The target was a C-type lysozyme inhibitor domain-containing protein from Bacteriovoracales, possibly a single domain of it: MKSLLLFAILLFSINTFASSGYSCERLDGTATLDVEFINESQAGVSEVSDDVGWAVTASYEKMVIPTKPYAVITRFELDNGAILKVFDIDTSSLGILVYPNGPTYFYSCES

The starting binder was an antibody Fv: VH: EVQLVESGGGVVQPGGSLRLSCAASGFTFSDYNMHWVRQAPGKGLEWVSVIESDGGISYYADSVKGRFSISRDDSKNSLYLQMNSLRTEDTALYYCAKNKDDIDSGGRYLLTGLDVWGQGTTVTVSS VL: QSVLTQPPSASGTPGQRVTISCSGSSSYIKRYLVNWYQQLPGTAPKLLIYSNSKRPSGVPDRFSGSKSGTSASLAISGLQSEDEADYYCAATGIHFRSVFGGGTKLTVL

Modelled complex:
Amino acid sequence: MKSLLLFAILLFSINTFASSGYSCERLDGTATLDVEFINESQAGVSEVSDDVGWAVTASYEKMVIPTKPYAVITRFELDNGAILKVFDIDTSSLGILVYPNGPTYFYSCES
Amino acid sequence: EVQLVESGGGVVQPGGSLRLSCAASGFTFSDYNMHWVRQAPGKGLEWVSVIESDGGISYYADSVKGRFSISRDDSKNSLYLQMNSLRTEDTALYYCAKNKDDIDSGGRYLLTGLDVWGQGTTVTVSS
Amino acid sequence: QSVLTQPPSASGTPGQRVTISCSGSSSYIKRYLVNWYQQLPGTAPKLLIYSNSKRPSGVPDRFSGSKSGTSASLAISGLQSEDEADYYCAATGIHFRSVFGGGTKLTVL
């Protein structure tokens, strides 16, 4: 029973995250951030703010937290040393972008 | 002088294959993302594909995905487009283009445009 | 069908100011930077404006670009006969993908 449930949760979680990525808006309204999954370990990440934007290819890892409801944390390592984490809880997604020795930005994301 | 020269165009039947080449000179080819853009006769521009300078990751327009394959050989300063399962709607002038390179203070590539284009090579798919 | 919509044609007389629009869905234009390309008859496209409003070296300052809301705009002031060309907007974003508008044929009368 536990093994079948864990297997079903993993299959269900994989199915949920295979579709596309995230469309995020910075909570202060100043930027948009997008994630598109490429494969099981890589994703494109971009951000646009006014007349400036950047894009990178990031490696990522997912962690499924078996709570009620289940939570998923996806951690993206960007080329510039910044870390993006997306927290999926129920129907809501929160993005947190942390620069080493720099600012932290918060995003509302949709998948 | 920065220059891109396409070659390998020709006439091919539907379902056929063709390989385009783009020879680059006057810049450090390995530092730049490279693109293919096409233009059907009397029509507008259509982006086809990009290959990244780092890691060689490639992306395609939906209209060509699964049929076309972009590649690069940095030792030869060359970009390629392998076109398979060709259709009449693939008939176009194919341009090779270089991404403008702007890097922010954190070393990330800034989103910019295609600043150098070749003169194109013609592909005609007709029975 | 292009995600970006441009008028198919525009016209003006020498010395006038002409504006060419480029519009898309609100979520599309907002998340992307807009470039503009000039294509003279029988030639390859030339980058005219990048990142909404920046001019590459060698492009005269009478060409200007802007982005607001769901649309972008190319303005040409002091119109000259040599400006007769096709003009394309393009949006660039994630994965360095580009999507072109349908193009605008500018006629100088």
């Amino acid at each position: 029973m536990k093994s079948l449930l864990l297997f079903a949760i993993l299959l269900f979680s994989i199915n949920t995250f295979a579709s596309s990525g995230y469309s995020c808006e910075r909570l202060d309204g100043t930027a948009t951030l997008d994630v598109e999954f490429i494969n099981e370990s890589q994703a494109g990440v971009s951000e646009v703010s006014d007349d400036v934007g950047w894009a990178v290819t990031a490696s990522y890892e997912k962690m499924v937290i078996p709570t009620k409801p289940y939570a998923v944390i996806t951690r993206f390592e960007l080329d510039n040393g910044a870390i993006l984490k997306v927290f999926d809880i129920d129907t809501s997604s929160l993005g947190i972008l942390v620069y080493p020795n720099g600012p932290t930005y918060f995003y509302s994301c949709e998948s | 002088e920065v220059q891109l020269v396409e070659s390998g165009g020709g006439v091919v039947q539907p379902g056929g294959s063709l390989r385009l080449s783009c020879a680059a000179s006057g810049f450090t080819f390995s530092d730049y993302n490279m693109h293919w853009v096409r233009q059907a006769p009397g029509k507008g521009l259509e982006w086809v594909s990009v290959i990244e300078s780092d890691g060689g990751i490639s992306y395609y327009a939906d209209s060509v995905k699964g049929r076309f394959s972009i590649s690069r050989d940095d030792s030869k300063n060359s970009l390629y487009l392998q076109m398979n399962s060709l259709r009449t709607e693939d008939t176009a002038l194919y341009y090779c283009a270089k991404n403008k390179d702007d890097i922010d203070s954190g070393g990330r590539y800034l989103l910019t445009g295609l600043d150098v284009w070749g003169q194109g090579t013609t592909v005609t798919v007709s029975s | 069908q292009s995600v970006l919509t441009q008028p198919p044609s525009a016209s003006g007389t020498p010395g006038q100011r002409v504006t060419i629009s480029c519009s898309g869905s609100s979520s599309y234009i907002k998340r992307y930077l807009v470039n503009w390309y000039q294509q003279l008859p029988g030639t390859a496209p030339k980058l005219l404006i990048y990142s909404n409003s920046k001019r590459p070296s060698g492009v005269p300052d009478r060409f200007s670009g802007s982005k607001s809301g769901t649309s972008a705009s190319l303005a040409i002031s002091g119109l000259q006969s040599e400006d007769e060309a096709d003009y394309y907007c393009a949006a660039t974003g994630i994965h360095f993908r580009s999507v072109f508008g349908g193009g605008t044929k500018l006629t100088v009368l």

The site lay mainly on β-strands. It included the target's acidic E25, D34 and E36, the stretch from V48 to T57 with its intervening loop, and a second loop bearing D79. Heavy-chain CDR-H3 made backbone hydrogen bonds with target G53 and A55, while basic light-chain residues met the three strand acids. Residues are numbered sequentially along each chain, not by an antibody scheme. All structures and binding effects described here, however plausible, were computed rather than measured.

## Step 1: Both CDR3 loops

The variant with heavy-chain Y109P/L111P and light-chain I94G/H95F was predicted to bind far less tightly than the starting design. The backbone hydrogen bonds to target G53 and A55 both disappeared. Light-chain G94 gave up isoleucine's broad packing across target D34–E36 and G44–S46, and light-chain F95 lay against target A55 and V56, away from E36. Losing backbone pairing and packing together probably explained the result, though no single substitution could be blamed.

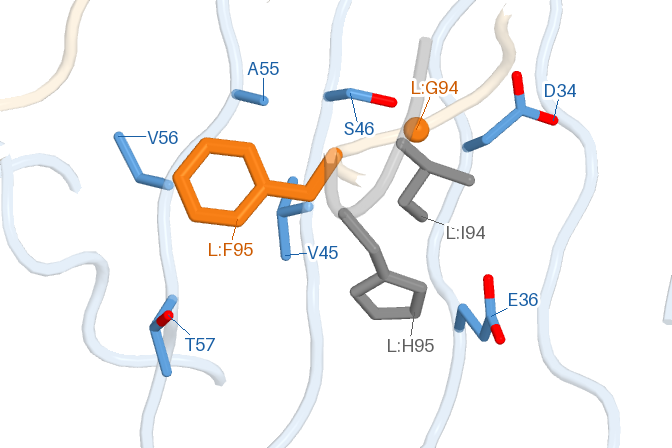
Light-chain H95F and I94G are shown near target D34, E36, S46, A55 and V56, with old side chains gray, new ones orange and target residues blue. Throughout, dashed lines are the polar contacts of just the one model drawn; the text goes by what most predictions agree on, which may be fewer bonds.

## Step 2: CDR-H2, L1 and L3

With heavy-chain I57Y and light-chain R31S/I94N/H95V, the binder's modelled grip on the target was far worse. Light-chain S31 could not replace arginine's salt bridge to target D34, and the polar light-chain N94 only grazed the surface that isoleucine had covered. A new hydrogen bond from heavy-chain Y57 to target Q42 apparently did not compensate.

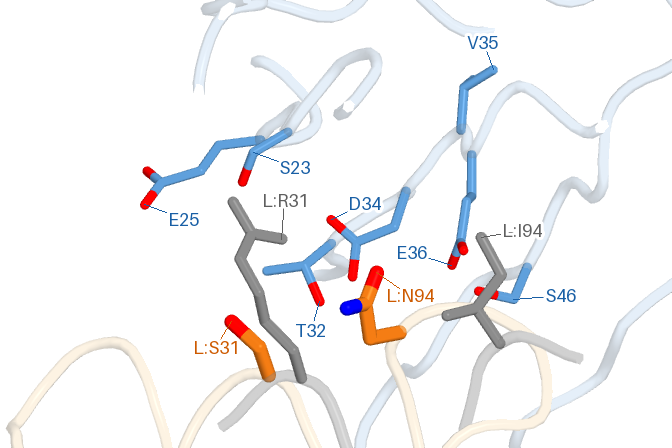
Light-chain R31S and I94N are shown with target S23, T32, D34, E36 and S46.

## Step 3: CDR-H2 and L3

The predicted interaction between the target and the variant with heavy-chain G55Y and light-chain H95M benefited. Where glycine had made no lasting contact, tyrosine rested on target T57 and hydrogen-bonded to D79. Methionine lost histidine's hydrogen bond to target E36 but still lay against E36, I38 and G44, a plausible fit for a flexible nonpolar side chain. Either substitution could have supplied the gain, and both were carried forward.

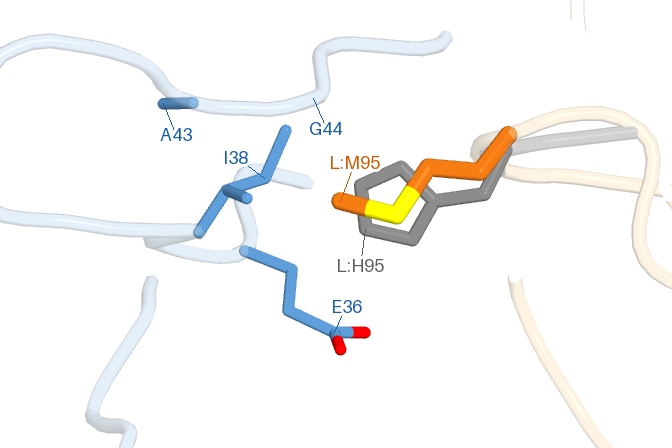
Light-chain H95M is shown with target E36, I38, A43 and G44.

## Step 4: CDR-H3 and L1

The variant with heavy-chain G106L/Y109P and light-chain K30R/L33M was predicted to be affinity-enhancing relative to the best design so far. Heavy-chain L106 added nonpolar contact with target Y99 and P103. Heavy-chain P109 gave up tyrosine's contacts with target D79 and N80 but kept the backbone bond to A55, so proline here need not break that pairing, despite step 1.

Light-chain R30 preserved the salt bridge to target E25, and light-chain M33 exchanged contact with target D51 for G53 while still touching V48 and V52. All four substitutions were carried forward, their separate contributions unresolved.

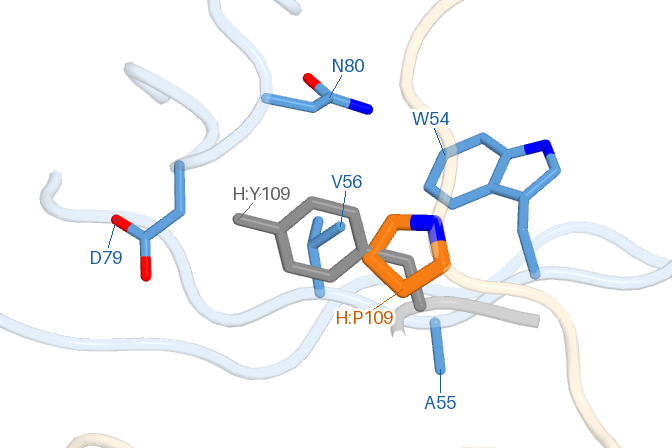
Heavy-chain Y109P is shown with target W54, A55, V56, D79 and N80.

## Step 5: CDR-H3 and L3

In silico, heavy-chain L110I with light-chain G93I/I94K/R97P was expected to lower affinity greatly. No reliable bound arrangement emerged, leaving only the old contacts to interpret. Proline removed the charge that had paired with target E36, and lysine put a charge where isoleucine had fitted closely against the strands. Either change might have been costly.

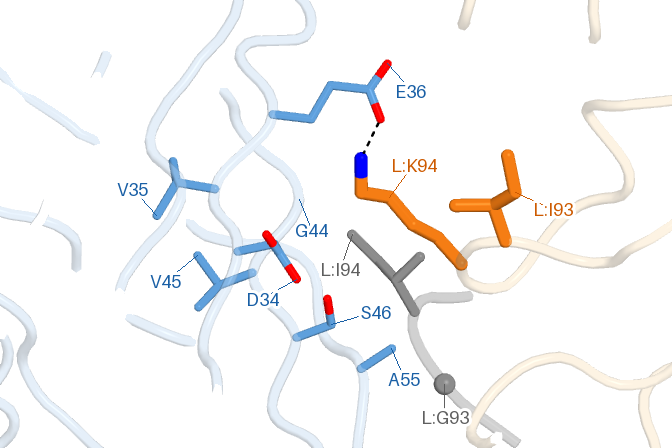
Light-chain I94K and G93I are shown with target D34–E36, G44–S46 and A55.

## Step 6: A lysine and a tyrosine

The variant with heavy-chain K100L and light-chain Y32S was predicted to bind about as tightly as the best design so far. Neither lysine nor leucine made persistent contact with the target, and serine, like tyrosine, merely brushed target V48. These side chains seemed to contribute little, and the step 4 design was retained.

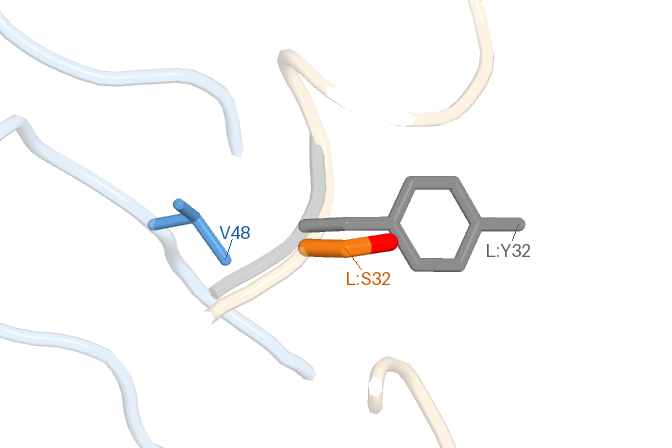
Light-chain Y32S is shown with target V48.

## Step 7: Four separate loops

With heavy-chain Y55T and light-chain M33D/N52L/F96I, the binder was computed to grip far worse. It could not be placed on the target with confidence. Aspartate plausibly suited neither the valines that methionine had touched, target V48 and V52, nor the nearby acids D50 and D51. The aromatic rings that had met target T57 and A55 were also gone.

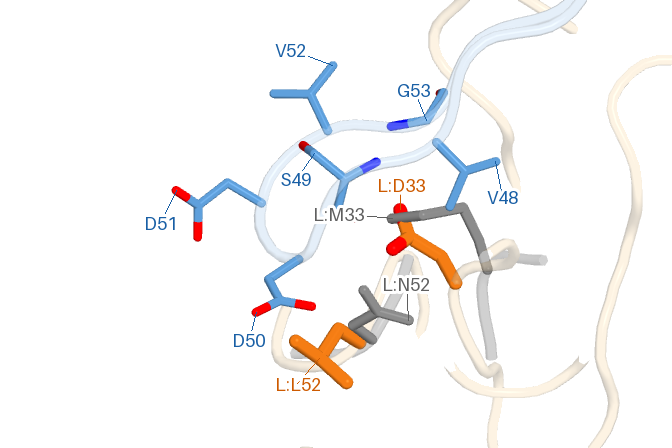
Light-chain M33D and N52L are overlaid on the earlier design's pose beside target V48–G53.

## Step 8: CDR-H2, H3 and L1

With heavy-chain Y55G/L106G and light-chain Y32S/M33L, the predicted interaction suffered. Three of these substitutions restored starting residues. The two glycines surrendered contacts with target T57, D79, Y99 and P103, and light-chain L33 again touched target D51 instead of G53. Since light-chain Y32S had been tolerated in step 6, the reversions were the likelier cause.

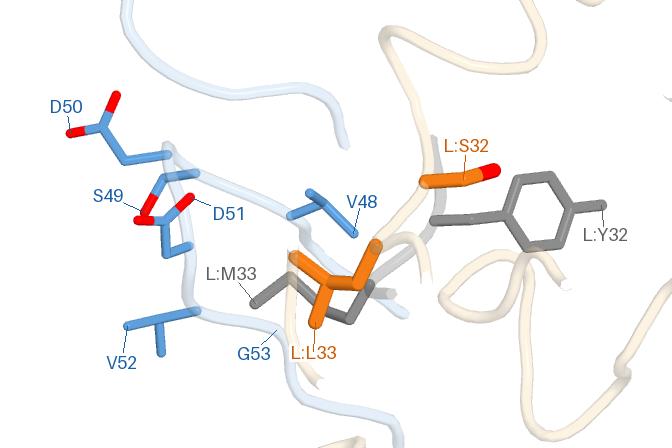
Light-chain M33L and Y32S are shown with target V48, D51, V52 and G53.

## Step 9: CDR-H2, H3 and L2

The variant with heavy-chain I57T/G107S/L111Y and light-chain N52L was predicted to be strongly affinity-lowering. Heavy-chain Y111 kept the backbone bond to target G53 but lost leucine's packing over G53–A55, and heavy-chain P109 lost its bond to target A55. The larger ring may have unsettled the loop. Heavy-chain T57 also lost contact with target I38, and light-chain L52 could not hydrogen-bond to target D50 as asparagine had.

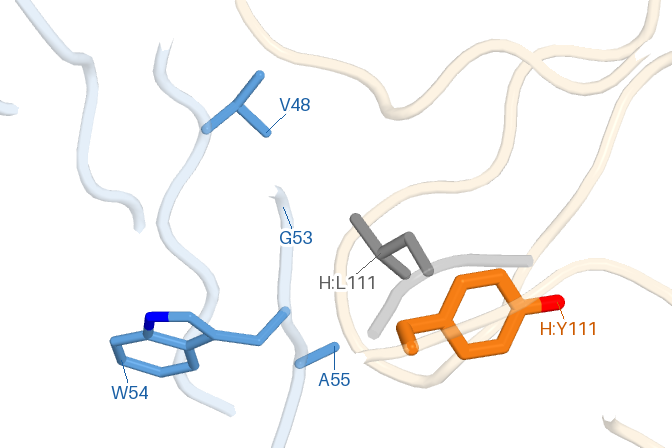
Heavy-chain L111Y is shown with target V48, G53, W54 and A55.

## Step 10: The heavy chain alone

In silico, heavy-chain Y55Q/R108S/P109L/L111I was expected to reduce affinity sharply. There was no trustworthy model of the complex. Serine was presumably too short to reach target W54 and Y99 as arginine had, and both residues that paired with the target backbone had changed at the same time.

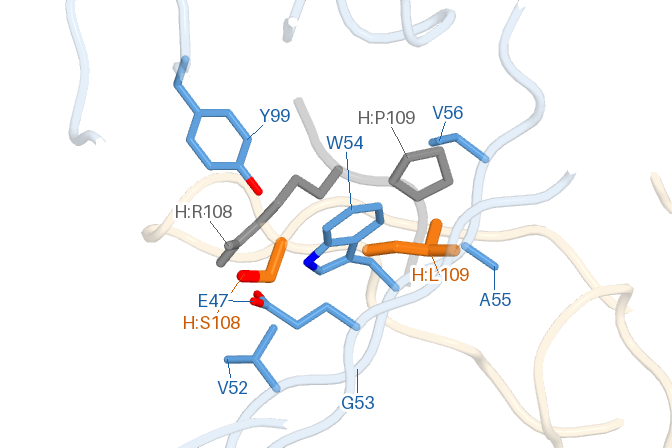
Heavy-chain R108S and P109L are overlaid on the earlier design's pose near target W54, A55, V56 and Y99.

## Step 11: Two nonpolar exchanges

The variant with heavy-chain L106V and light-chain M33F was predicted to bind far less tightly than the best design so far. The shorter valine no longer reached target Y99 and P103, while phenylalanine touched the same target residues as methionine. These contacts did not readily explain so large a loss, although a rigid ring might have fitted less well than a flexible chain.

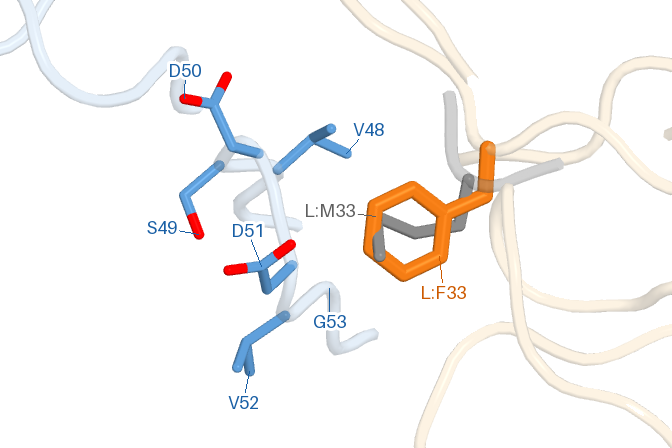
Light-chain M33F is shown with target V48, V52 and G53.

## Step 12: Glycine and histidine

With heavy-chain L106G and light-chain R31H, the modelled grip was about the same, and neither substitution was kept. Histidine gave up the salt bridges to target E25 and D34 but hydrogen-bonded to D34. Glycine lost leucine's contact with target Y99 and P103. That contact therefore looked dispensable, which shifted suspicion in step 11 toward the phenylalanine or a penalty peculiar to valine.

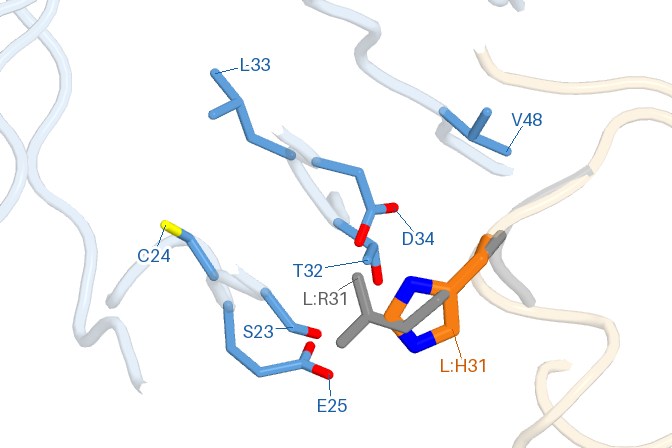
Light-chain R31H is shown with target E25, T32 and D34.

## Step 13: Two basic side chains

The predicted interaction between the target and the variant with heavy-chain Y55R and light-chain R31K was essentially unaffected. Arginine still lay on target T57 and replaced tyrosine's hydrogen bond to target D79 with a salt bridge. Lysine maintained the salt bridge to target D34. Both acids thus kept a suitable partner, which probably explained the tolerance. The step 4 design remained the best design so far.

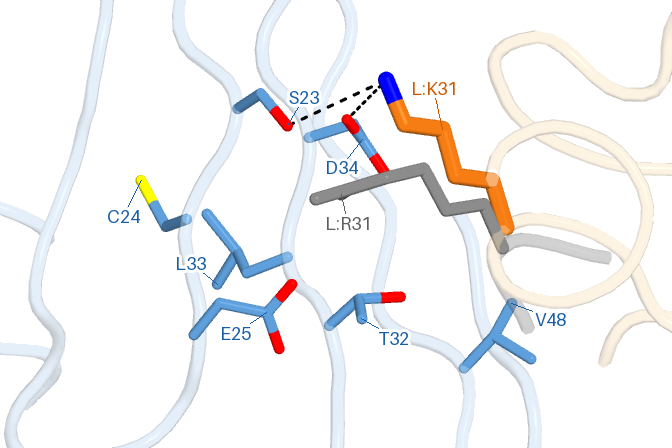
Light-chain R31K is shown with target S23, E25, T32 and D34.

## Step 14: CDR-H2 and L1

The variant with heavy-chain D54F and light-chain R30Y/R31S/M33S was computed to be strongly affinity-lowering. Its position on the target was uncertain. The light-chain substitutions removed the positive charges facing target E25 and D34, along with the nonpolar side chain against target V48 and V52. Any relief of repulsion between heavy-chain D54 and target D79 was apparently outweighed.

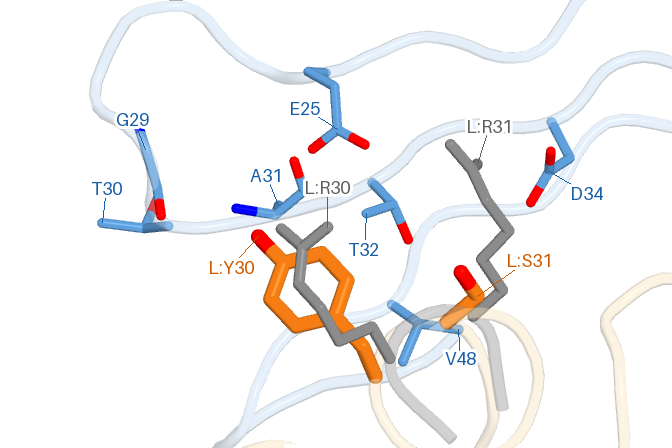
Light-chain R31S and R30Y are overlaid on the earlier design's pose near target E25, T32 and D34.

## Step 15: Three loops across both chains

In silico, heavy-chain S58P/D101G with light-chain I29M/V34I was expected to raise affinity. None of these positions held a contact with the target before or after, so the contacts did not explain the gain. An indirect effect on loop shape was possible. All four substitutions were kept.

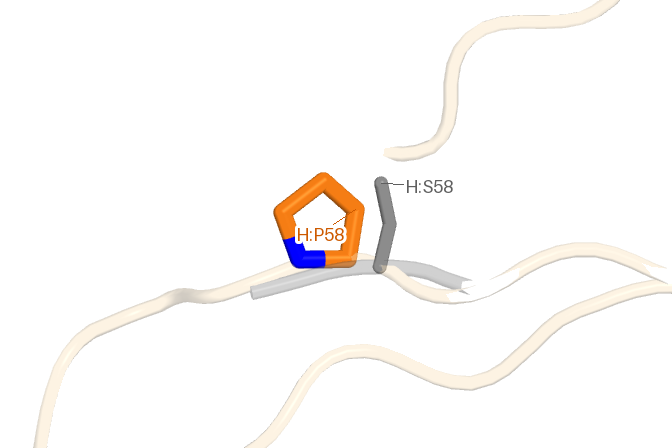
Heavy-chain S58P is shown with no target residue near enough to be drawn.

## The resulting design and the target's preferences

The best design overall combined steps 3, 4 and 15 and was predicted to bind far better than the start, through a confidently modelled interface: VH: EVQLVESGGGVVQPGGSLRLSCAASGFTFSDYNMHWVRQAPGKGLEWVSVIESDYGIPYYADSVKGRFSISRDDSKNSLYLQMNSLRTEDTALYYCAKNKGDIDSLGRPLLTGLDVWGQGTTVTVSS VL: QSVLTQPPSASGTPGQRVTISCSGSSSYMRRYMINWYQQLPGTAPKLLIYSNSKRPSGVPDRFSGSKSGTSASLAISGLQSEDEADYYCAATGIMFRSVFGGGTKLTVL

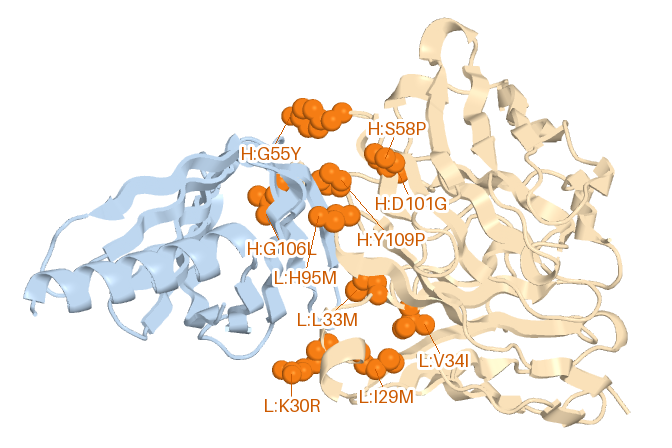
The whole final complex is shown with the target pale blue, the binder pale orange and side chains that differ from the start as orange spheres.

The predictions favored a CDR-H3 paired with the backbone of target G53 and A55. Leucine suited heavy-chain 111, proline was accommodated at heavy-chain 109, and heavy-chain R108 reached target W54 and Y99. They also favored nonaromatic, nonpolar light-chain side chains: I94 and M95 across the strands, and M33 against target V48 and V52.

Around this core, the target's acids were best met by positive charges or hydrogen-bond donors. Light-chain R30 and R97 paired with target E25 and E36. Arginine, lysine or histidine served at light-chain 31 opposite target D34, as did tyrosine or arginine at heavy-chain 55 opposite target D79.

The predictions argued against replacing heavy-chain L111 or light-chain I94, shortening light-chain 31 to serine, or placing an acidic, small polar or aromatic residue at light-chain 33. Every variant with such a change fared far worse, although each carried other substitutions that could have shared the blame.